The target was the hydrogenase maturation factor HypA from Chlorobiaceae.

Target sequence: MHEMSIAMSVVEAVVDKAREEGGGKITGIDLVVGRLAGVEVESLKFCFGAAARGTLAEGAELVIEEPEGRGRCEACGAEFPVTSFYAKCSACGQFRVKIESGRELAVRSFTIE

Starting binder sequence: QKKKKTIKFNFDLSGGPMATIFKSKDPLKVYRRRLRIFKRVYKELKKSYSKKTVKAIKDDMESFKRTFKEEKKKYGLQ

In silico complex, binder last:
């Protein structure tokens, strides 16, 4: 389960940045976790609570965007949502799909009060 | 109304936990802190939760310890 490690990285990153910005209580964190990133969002939320305890980020609300996997067929050019790295083109049936998005894993922004 | 300040950050996490440790000012300090949190969570879950969940946290902790030992030689932290 990598969610605990990810949660700790999130807390460290936002706390370090908040201190550089003059401090303050971190009350909200905006994450992007693509649907192909291999991260279970509910597990990540639980692990964040544990990781944030005793820090400036304790109790912060996580707002998580979960972009769909999207692919583009190299044979016919169709674009469509995908749920795996080895996708069949929904338009022409060939396995020539390039993954265009869905692998995002990042902290976009956070809020200090 | 309370004042809010939103910090745009765009901090990439896709490099994994070792990348975030070794980009820090003090990787050993970060390692020790993370290990302490792992141990705390493991101890608390062991009291209350399913053996499967407890095992998952323990396995993640052991993998984290092993991977750090392997990677610190690469980053010159002996």
């Amino acid at each position: 389960m990598h969610e605990m490690s990810i949660a700790m990285s999130v807390v460290e990153a936002v706390v370090d940045k908040a201190r550089e910005e003059g401090g303050g209580k971190i009350t909200g964190i905006d994450l992007v976790v693509g649907r192909l990133a291999g991260v279970e969002v509910e597990s990540l939320k639980f692990c964040f609570g544990a990781a944030a305890r005793g820090t400036l980020a304790e109790g912060a609300e996580l707002v998580i965007e979960e972009p769909e996997g999207r692919g583009r067929c190299e044979a016919c050019g169709a674009e469509f949502p995908v749920t795996s790295f080895y996708a069949k083109c929904s338009a022409c049936g060939q396995f020539r799909v390039k993954i265009e998005s869905g692998r995002e894993l990042a902290v976009r922004s956070f809020t200090i009060e | 109304q309370k004042k809010k300040k939103t910090i745009k950050f765009n901090f990439d996490l896709s490099g994994g936990p070792m990348a975030t440790i070794f980009k820090s000012k003090d990787p050993l300090k970060v390692y020790r802190r993370r290990l302490r949190i792992f141990k705390r969570v493991y101890k608390e879950l062991k009291k209350s939760y399913s053996k499967k969940t407890v095992k998952a946290i323990k396995d993640d902790m052991e993998s984290f310890k092993r991977t750090f030992k392997e990677e610190k030689k690469k980053y010159g932290l002996q």

All structures and binding outcomes below were computational predictions, and none was checked by experiment.

## Step 1

The first swap in the binder, p.Phe11Met, replaced a strand residue that rested against target Ala13 and shared a backbone hydrogen bond with target Val107. Computed binding stayed about level, and the starting sequence remained the working design. Methionine kept both contacts, although binder Leu13 lost touch with target Ala106. An aromatic ring therefore seemed unnecessary here.

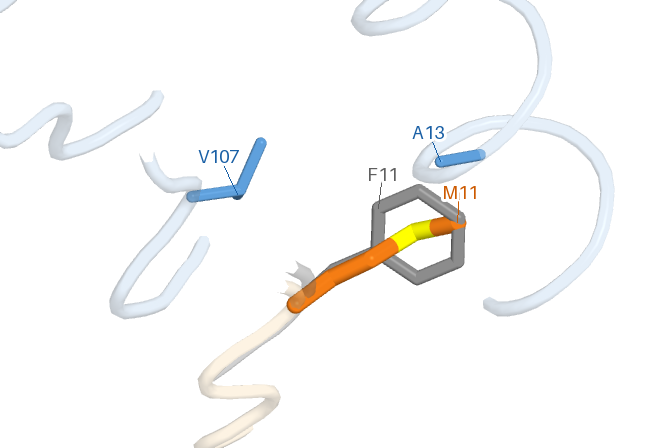
Binder p.Phe11Met beside target Ala13 and Val107, with the old side chain in gray, the new one in orange and target residues in blue. These views use one predicted model apiece and draw its polar contacts as dashes; the text counts only contacts that most of the models share.

## Step 2

In p.Asn10Asp, the outgoing binder residue formed backbone hydrogen bonds with target Val107 and Arg108. Predicted binding hardly moved, and the swap was set aside. Aspartate preserved those bonds and added a salt bridge to target Arg108, whose benefit may have been offset by the cost of stripping water from the charges.

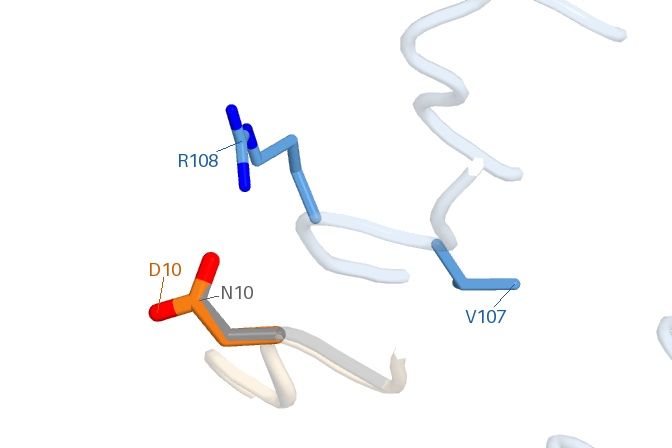
Binder p.Asn10Asp with target Val107 and Arg108.

## Step 3

The swap p.Leu13Arg changed a binder loop residue that lay against target Ser9, Val10, Leu105 and Ala106 and bonded to the Leu105 backbone. Computed binding went down. Arginine touched only target Ile6 and Leu105, and the backbone bonds from binder positions 10 and 13 disappeared. A long, charged side chain probably fitted this largely nonpolar patch poorly and disturbed the neighboring strand.

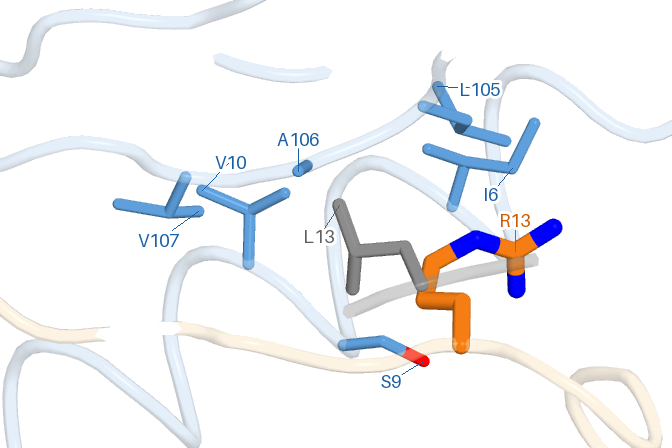
Binder p.Leu13Arg among target Ile6, Ser9, Val10, Leu105 and Ala106.

## Step 4

This step combined p.Thr6His + p.Phe9Asp + p.Arg34Tyr. Binder Thr6 had grazed target residues 109 to 111, while binder Phe9 sat among target Ala13, Val14, Lys17, Val107 and Phe110. Binder Arg34 had touched target Met8, hydrogen-bonded to Ser9 and formed a salt bridge with Glu12.

The combination was predicted to weaken binding. His6 gained hydrogen bonds to target Ser109 and Thr111, and Tyr34 stayed against target Met8 and Glu12 without the salt bridge. Asp9 paired with target Lys17 but gave up the hydrophobic contacts, and binder Asn10 lost its backbone bonds. Vacating that hydrophobic groove was a plausible cause, though no swap was isolated.

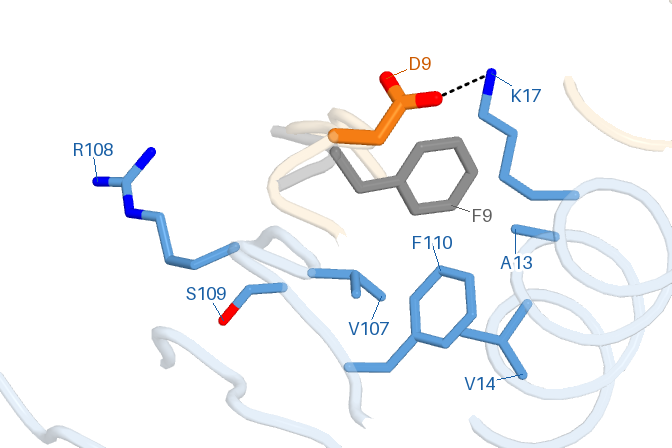
Binder p.Phe9Asp with target Ala13, Val14, Lys17, Val107 and Phe110.

## Step 5

Binder Ile37, a helix residue leaning on target Met8, was replaced through p.Ile37Tyr. Computed binding fell. Tyrosine only skimmed target Met8 and Thr55, and binder Arg40 lost its hydrogen bond to the target Ala50 backbone. The ring was probably too bulky to settle here.

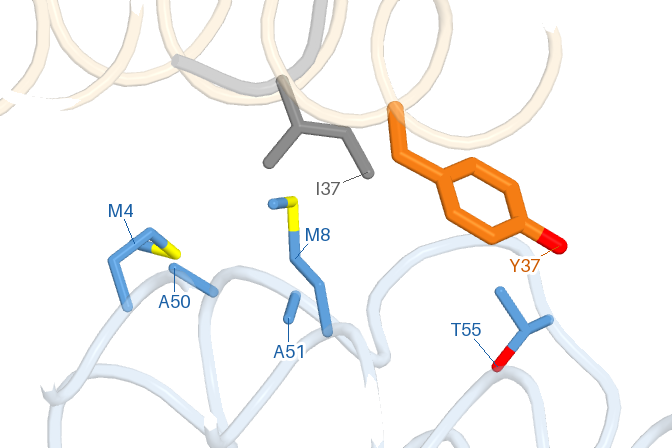
Binder p.Ile37Tyr near target Met8, Ala50 and Thr55.

## Step 6

Next came p.Lys2Gln + p.Phe9Trp + p.Arg34Glu. In the working design, Lys2 brushed target Glu113, Phe9 filled the groove and Arg34 paired with target Glu12. Together the swaps lowered computed binding. Gln2 made no lasting contact, Trp9 kept the groove contacts, and binder Val30 came to touch target Glu12. Glu34 still met target Met8 but placed a negative charge beside Glu12, making repulsion the likeliest explanation.

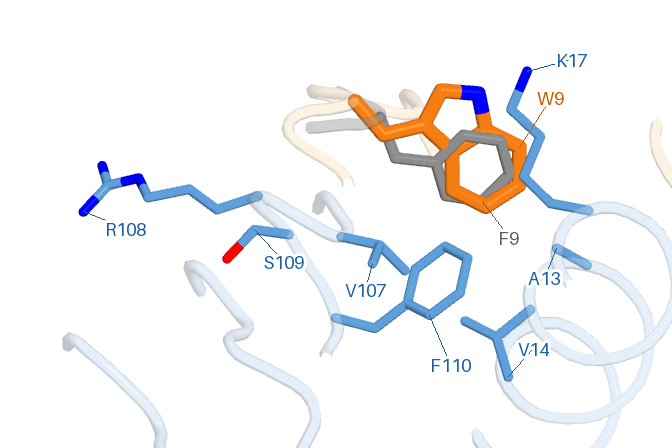
Binder p.Phe9Trp with target Ala13, Val14, Lys17, Val107 and Phe110.

## Step 7

The set p.Lys8His + p.Phe9Leu + p.Ile37Pro altered a binder lysine in slight contact with target Arg108 and Ser109, the groove phenylalanine, and the isoleucine on target Met8. Binding was predicted to weaken. His8 rested on target Ser109, Leu9 held the groove except for target Val14, and Pro37 still touched target Met8. Binder Arg34 lost its hydrogen bond to target Ser9. Proline, which cannot donate a backbone hydrogen bond, may have distorted the binder helix.

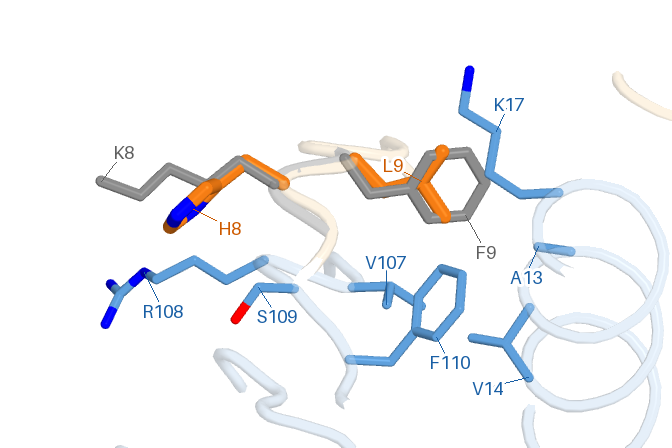
Binder p.Lys8His + p.Phe9Leu with target Val14, Lys17, Arg108, Ser109 and Phe110.

## Step 8

Here p.Phe9Leu was made alone, in the groove lined by target Ala13, Val14, Lys17, Val107 and Phe110. Computed binding was essentially unchanged, so the working design kept Phe9. Leucine reproduced the contacts, and binder Leu13 additionally reached target Val107. An aliphatic side chain apparently sufficed, which pointed to the accompanying swaps as the source of the decline in step 7.

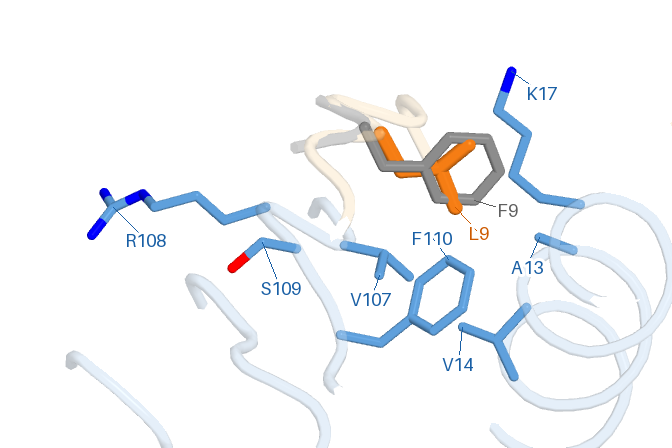
Binder p.Phe9Leu among target Ala13, Val14, Lys17, Val107 and Phe110.

## Step 9

Before p.Ile7Ala + p.Asn10Lys + p.Ser14Asp, binder Ile7 lay against target Lys17, Glu21 and Phe110. Binder Asn10 bonded to the target strand, and binder Ser14 lightly touched target Leu105. Computed binding went down with these swaps. Ala7 retained only target Phe110, Lys10 lost the backbone bonds, and Asp14 had no stable partner. Binder Phe11 and Pro17 gained contacts, while binder Leu13 left target Ser9 and Ala106. Alanine may have been too small to cover its site, but its share of the loss could not be separated.

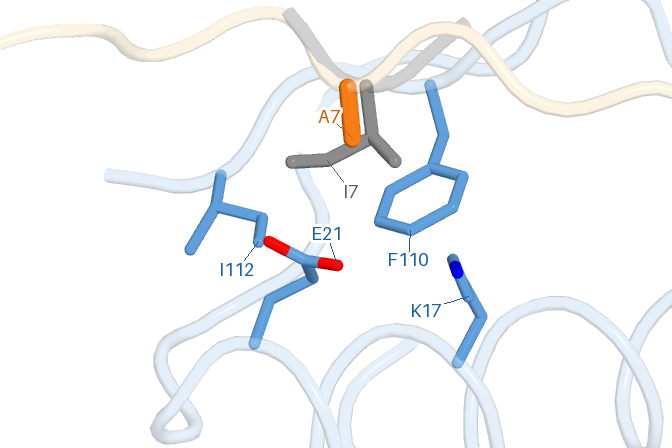
Binder p.Ile7Ala with target Lys17, Glu21, Phe110 and Ile112.

## Step 10

The combination p.Ile7Val + p.Phe9Trp + p.Asn10His involved the binder isoleucine on target Lys17, Glu21 and Phe110, the groove residue, and the asparagine bonded to target Val107 and Arg108. It left predicted binding about where it was and was not adopted. Val7 and Trp9 preserved the earlier contacts, His10 made only glancing ones, and binder Phe11 settled against target Val107. Positions 7 and 9 seemed to accept hydrophobic residues of varying size.

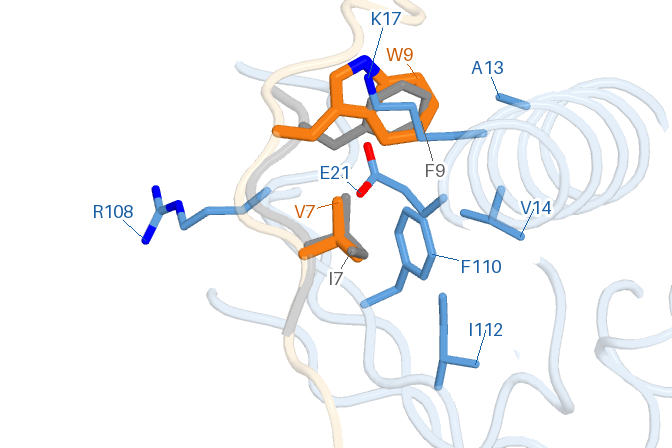
Binder p.Ile7Val + p.Phe9Trp with target Ala13, Val14, Lys17, Glu21 and Phe110.

## Step 11

In p.Ile7Leu + p.Phe11Met + p.Arg40Phe, the outgoing isoleucine touched target Lys17, Glu21 and Phe110, and the phenylalanine touched target Ala13. Binder Arg40 bonded to the target Ala50 backbone and lay against the like-charged target Arg53. Computed binding declined. Met11 kept its contacts, but Leu7 lost target Lys17 and binder Leu13 lost target Ser9. Phe40 stayed on target Arg53 without the Ala50 bond, and the salt bridge from binder Glu44 to Arg53 vanished, although binder Ile37 reached target Ala51. Since p.Phe11Met alone had been neutral, the other swaps were the likelier causes.

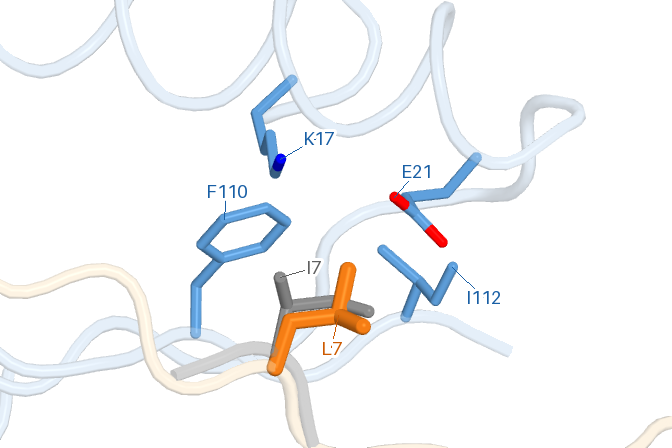
Binder p.Ile7Leu with target Lys17, Glu21, Phe110 and Ile112.

## Step 12

The swaps p.Phe9Gln + p.Leu13Gln + p.Arg40Glu changed the binder residues in the groove, on the target Leu105 patch and beside target Ala50 and Arg53. Computed binding dropped sharply. The binder could not be placed reliably on the target, so no new contacts could be assigned. Making both hydrophobic anchors polar at once may have removed too much buried surface.

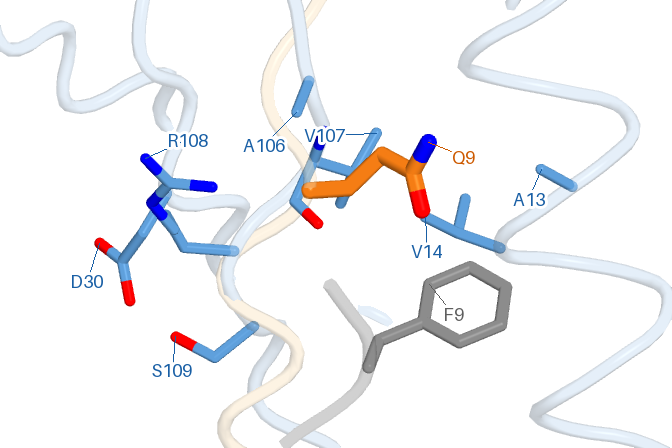
Binder p.Phe9Gln, with the variant overlaid on the working design's pose, near target Ala13, Val14, Val107 and Arg108.

## Step 13

With p.Lys5Arg, the binder exchanged a lysine that formed a salt bridge to target Glu21 and a backbone bond to target Ile112. No appreciable change in binding was predicted, and lysine stayed. Arginine kept the Ile112 bond and traded the salt bridge for a hydrogen bond to the Glu21 backbone, apparently an even exchange.

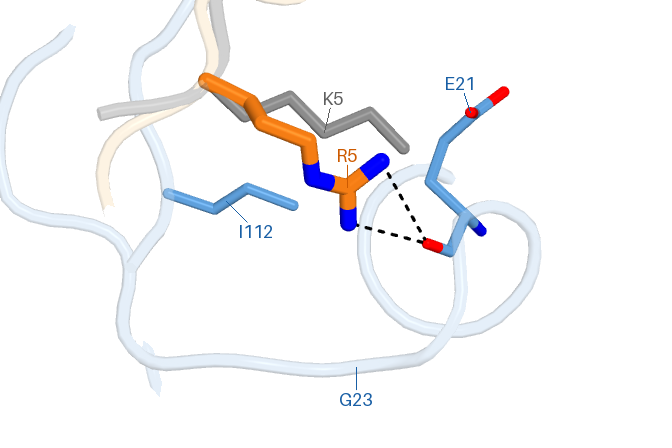
Binder p.Lys5Arg with target Glu21, Gly23 and Ile112.

## Step 14

The swap p.Leu45Trp replaced a binder helix residue whose only partner was target Phe46. Computed binding went up markedly, and this variant became the working design. Tryptophan kept that contact and extended to target Met4 and Ala50. Its broad indole ring probably covered a hydrophobic surface that leucine had been too small to span.

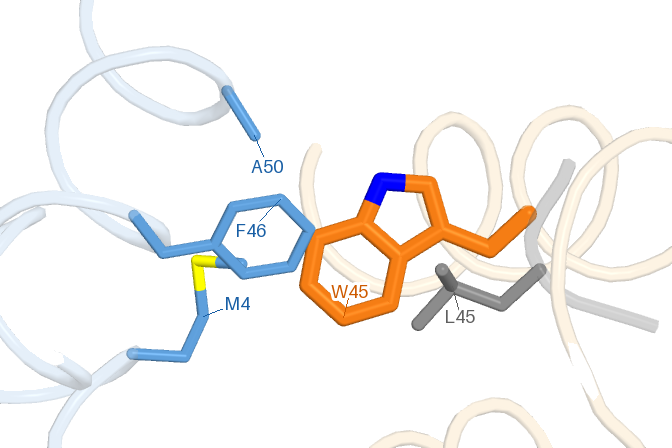
Binder p.Leu45Trp with target Met4, Phe46 and Ala50.

## Step 15

In the design now carrying Trp45, p.Phe38Ile changed a binder residue lying against target Met4 and Met8. It was predicted to weaken binding greatly. Isoleucine reached only Met8, and binder Ser14 lost a backbone bond to target Leu105 that the working design had made. The reach and flat face of phenylalanine were probably needed to cover target Met4.

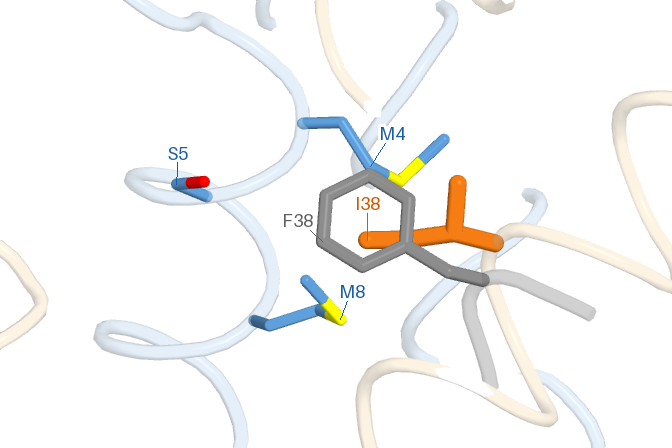
Binder p.Phe38Ile with target Met4, Ser5 and Met8.

## Step 16

This step introduced p.Lys2Tyr + p.Lys5Met + p.Ile37Gln. Binder Lys2 had no persistent partner, Lys5 touched target Ile112 and paired with target Glu21, and Ile37 rested on target Met8. Computed binding decreased. Tyr2 remained unengaged, Met5 kept only its backbone bond, and Gln37 still met target Met8. Binder Ile7 and Phe38 gained contacts, whereas binder Arg34 and Val41 no longer pressed against target Glu12 and Met4, respectively. The lost Lys5 interactions or a shifted helix could each have contributed.

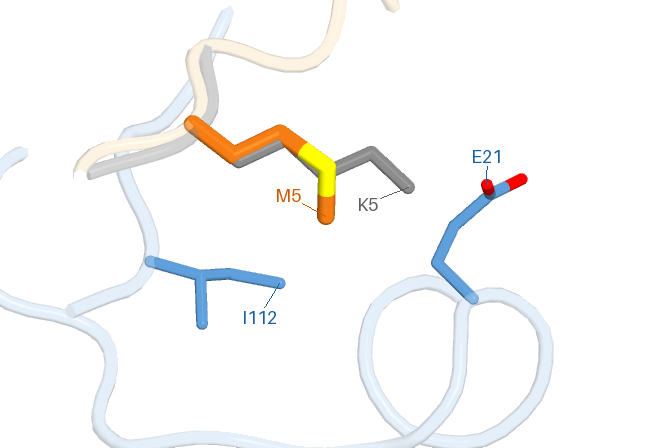
Binder p.Lys5Met with target Glu21 and Ile112.

## Step 17

The set p.Phe9Leu + p.Thr20Ile + p.Ile37Thr replaced the binder's groove phenylalanine, a threonine hydrogen-bonded to target Ser9, and the isoleucine on target Met8. It was predicted to strengthen binding, and all three swaps entered the working design. Leu9 and Thr37 kept their predecessors' contacts, while Ile20 only grazed target Ser9. Binder Ile7 now lay against target Ile112, and binder Arg34 against target Ser9. The binder may have seated more closely, but the contacts did not clearly explain the gain or assign it to one swap.

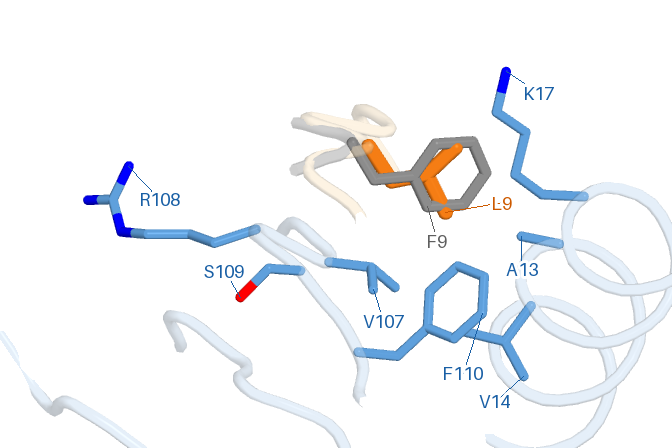
Binder p.Phe9Leu with target Ala13, Val14, Lys17, Val107 and Phe110.

## Step 18

Binder Lys4, which touched target Thr111 and formed a salt bridge with target Glu113, underwent p.Lys4Ile. Computed binding held roughly steady, and the swap was not retained. Isoleucine touched only Glu113, and binder Thr6 lost its hydrogen bond to target Thr111. These peripheral polar contacts seemed to contribute little.

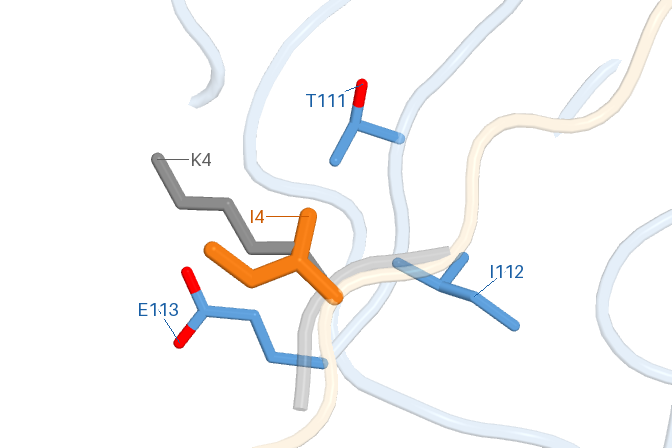
Binder p.Lys4Ile with target Thr111, Ile112 and Glu113.

## Step 19

The swap p.Arg34Met removed a binder arginine that lay on target Met8, hydrogen-bonded to target Ser5 and Ser9, and paired with target Glu12. Predicted binding was about the same, and the working design kept Arg34. Methionine lost the polar bonds but still touched Met8 and Glu12. Among other shifts, binder Leu13 reached target Val10, binder Asp60 bonded to the target Ser5 backbone, and binder Leu9 left target Val14. Either the new contacts compensated, or arginine's long aliphatic stem mattered more than its charge.

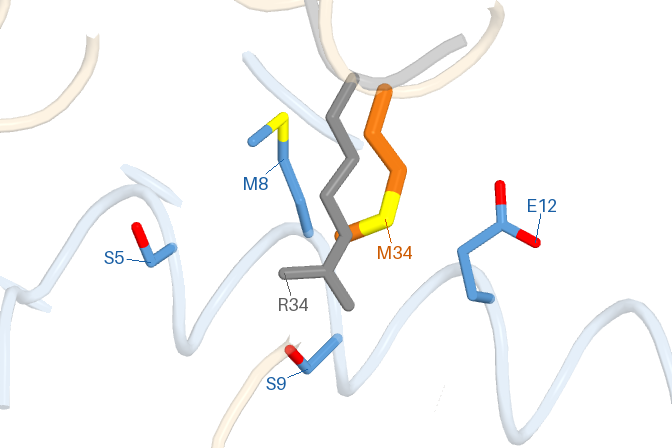
Binder p.Arg34Met with target Ser5, Met8, Ser9 and Glu12.

## Final design and what the predictions favored

The best design was that of step 17, carrying p.Phe9Leu + p.Thr20Ile + p.Ile37Thr + p.Leu45Trp. Its computed binding was far above that of the starting binder, and its interface was predicted with confidence.

Final binder sequence: QKKKKTIKLNFDLSGGPMAIIFKSKDPLKVYRRRLRTFKRVYKEWKKSYSKKTVKAIKDDMESFKRTFKEEKKKYGLQ

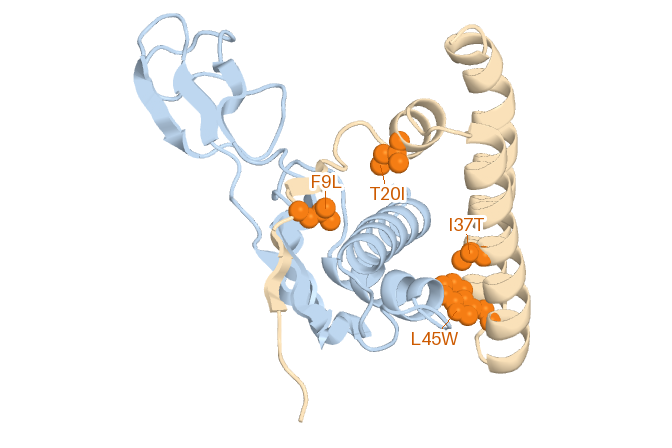
The final complex, with the target in pale blue, the binder in pale orange and the side chains that differ from the start as orange spheres.

The predictions favored a binder that paired its backbone with the target strand from Leu105 to Ile112 and set hydrophobic side chains alongside it. Binder position 7 accepted isoleucine or valine, position 9 phenylalanine, leucine or tryptophan, and position 11 phenylalanine or methionine, while position 13 did best with leucine. On the binder helix, they favored large aromatic residues over target Met4, Met8, Phe46 and Ala50, with Phe38 and Trp45 having the clearest support from single swaps. Position 37 suited a compact, branched residue such as isoleucine or threonine, and position 34 a long, flexible one such as arginine or methionine.

The predictions disfavored arginine at binder position 13, tyrosine at 37 and the smaller isoleucine at 38. Combined swaps also argued, less directly, against polar residues at 9, alanine at 7, proline within the helix, replacing Arg40, and an acidic residue facing target Glu12. Adding or removing individual salt bridges changed computed binding little, so the clearest preference was for hydrophobic coverage of both the groove beside the target strand and the patch around target Met4.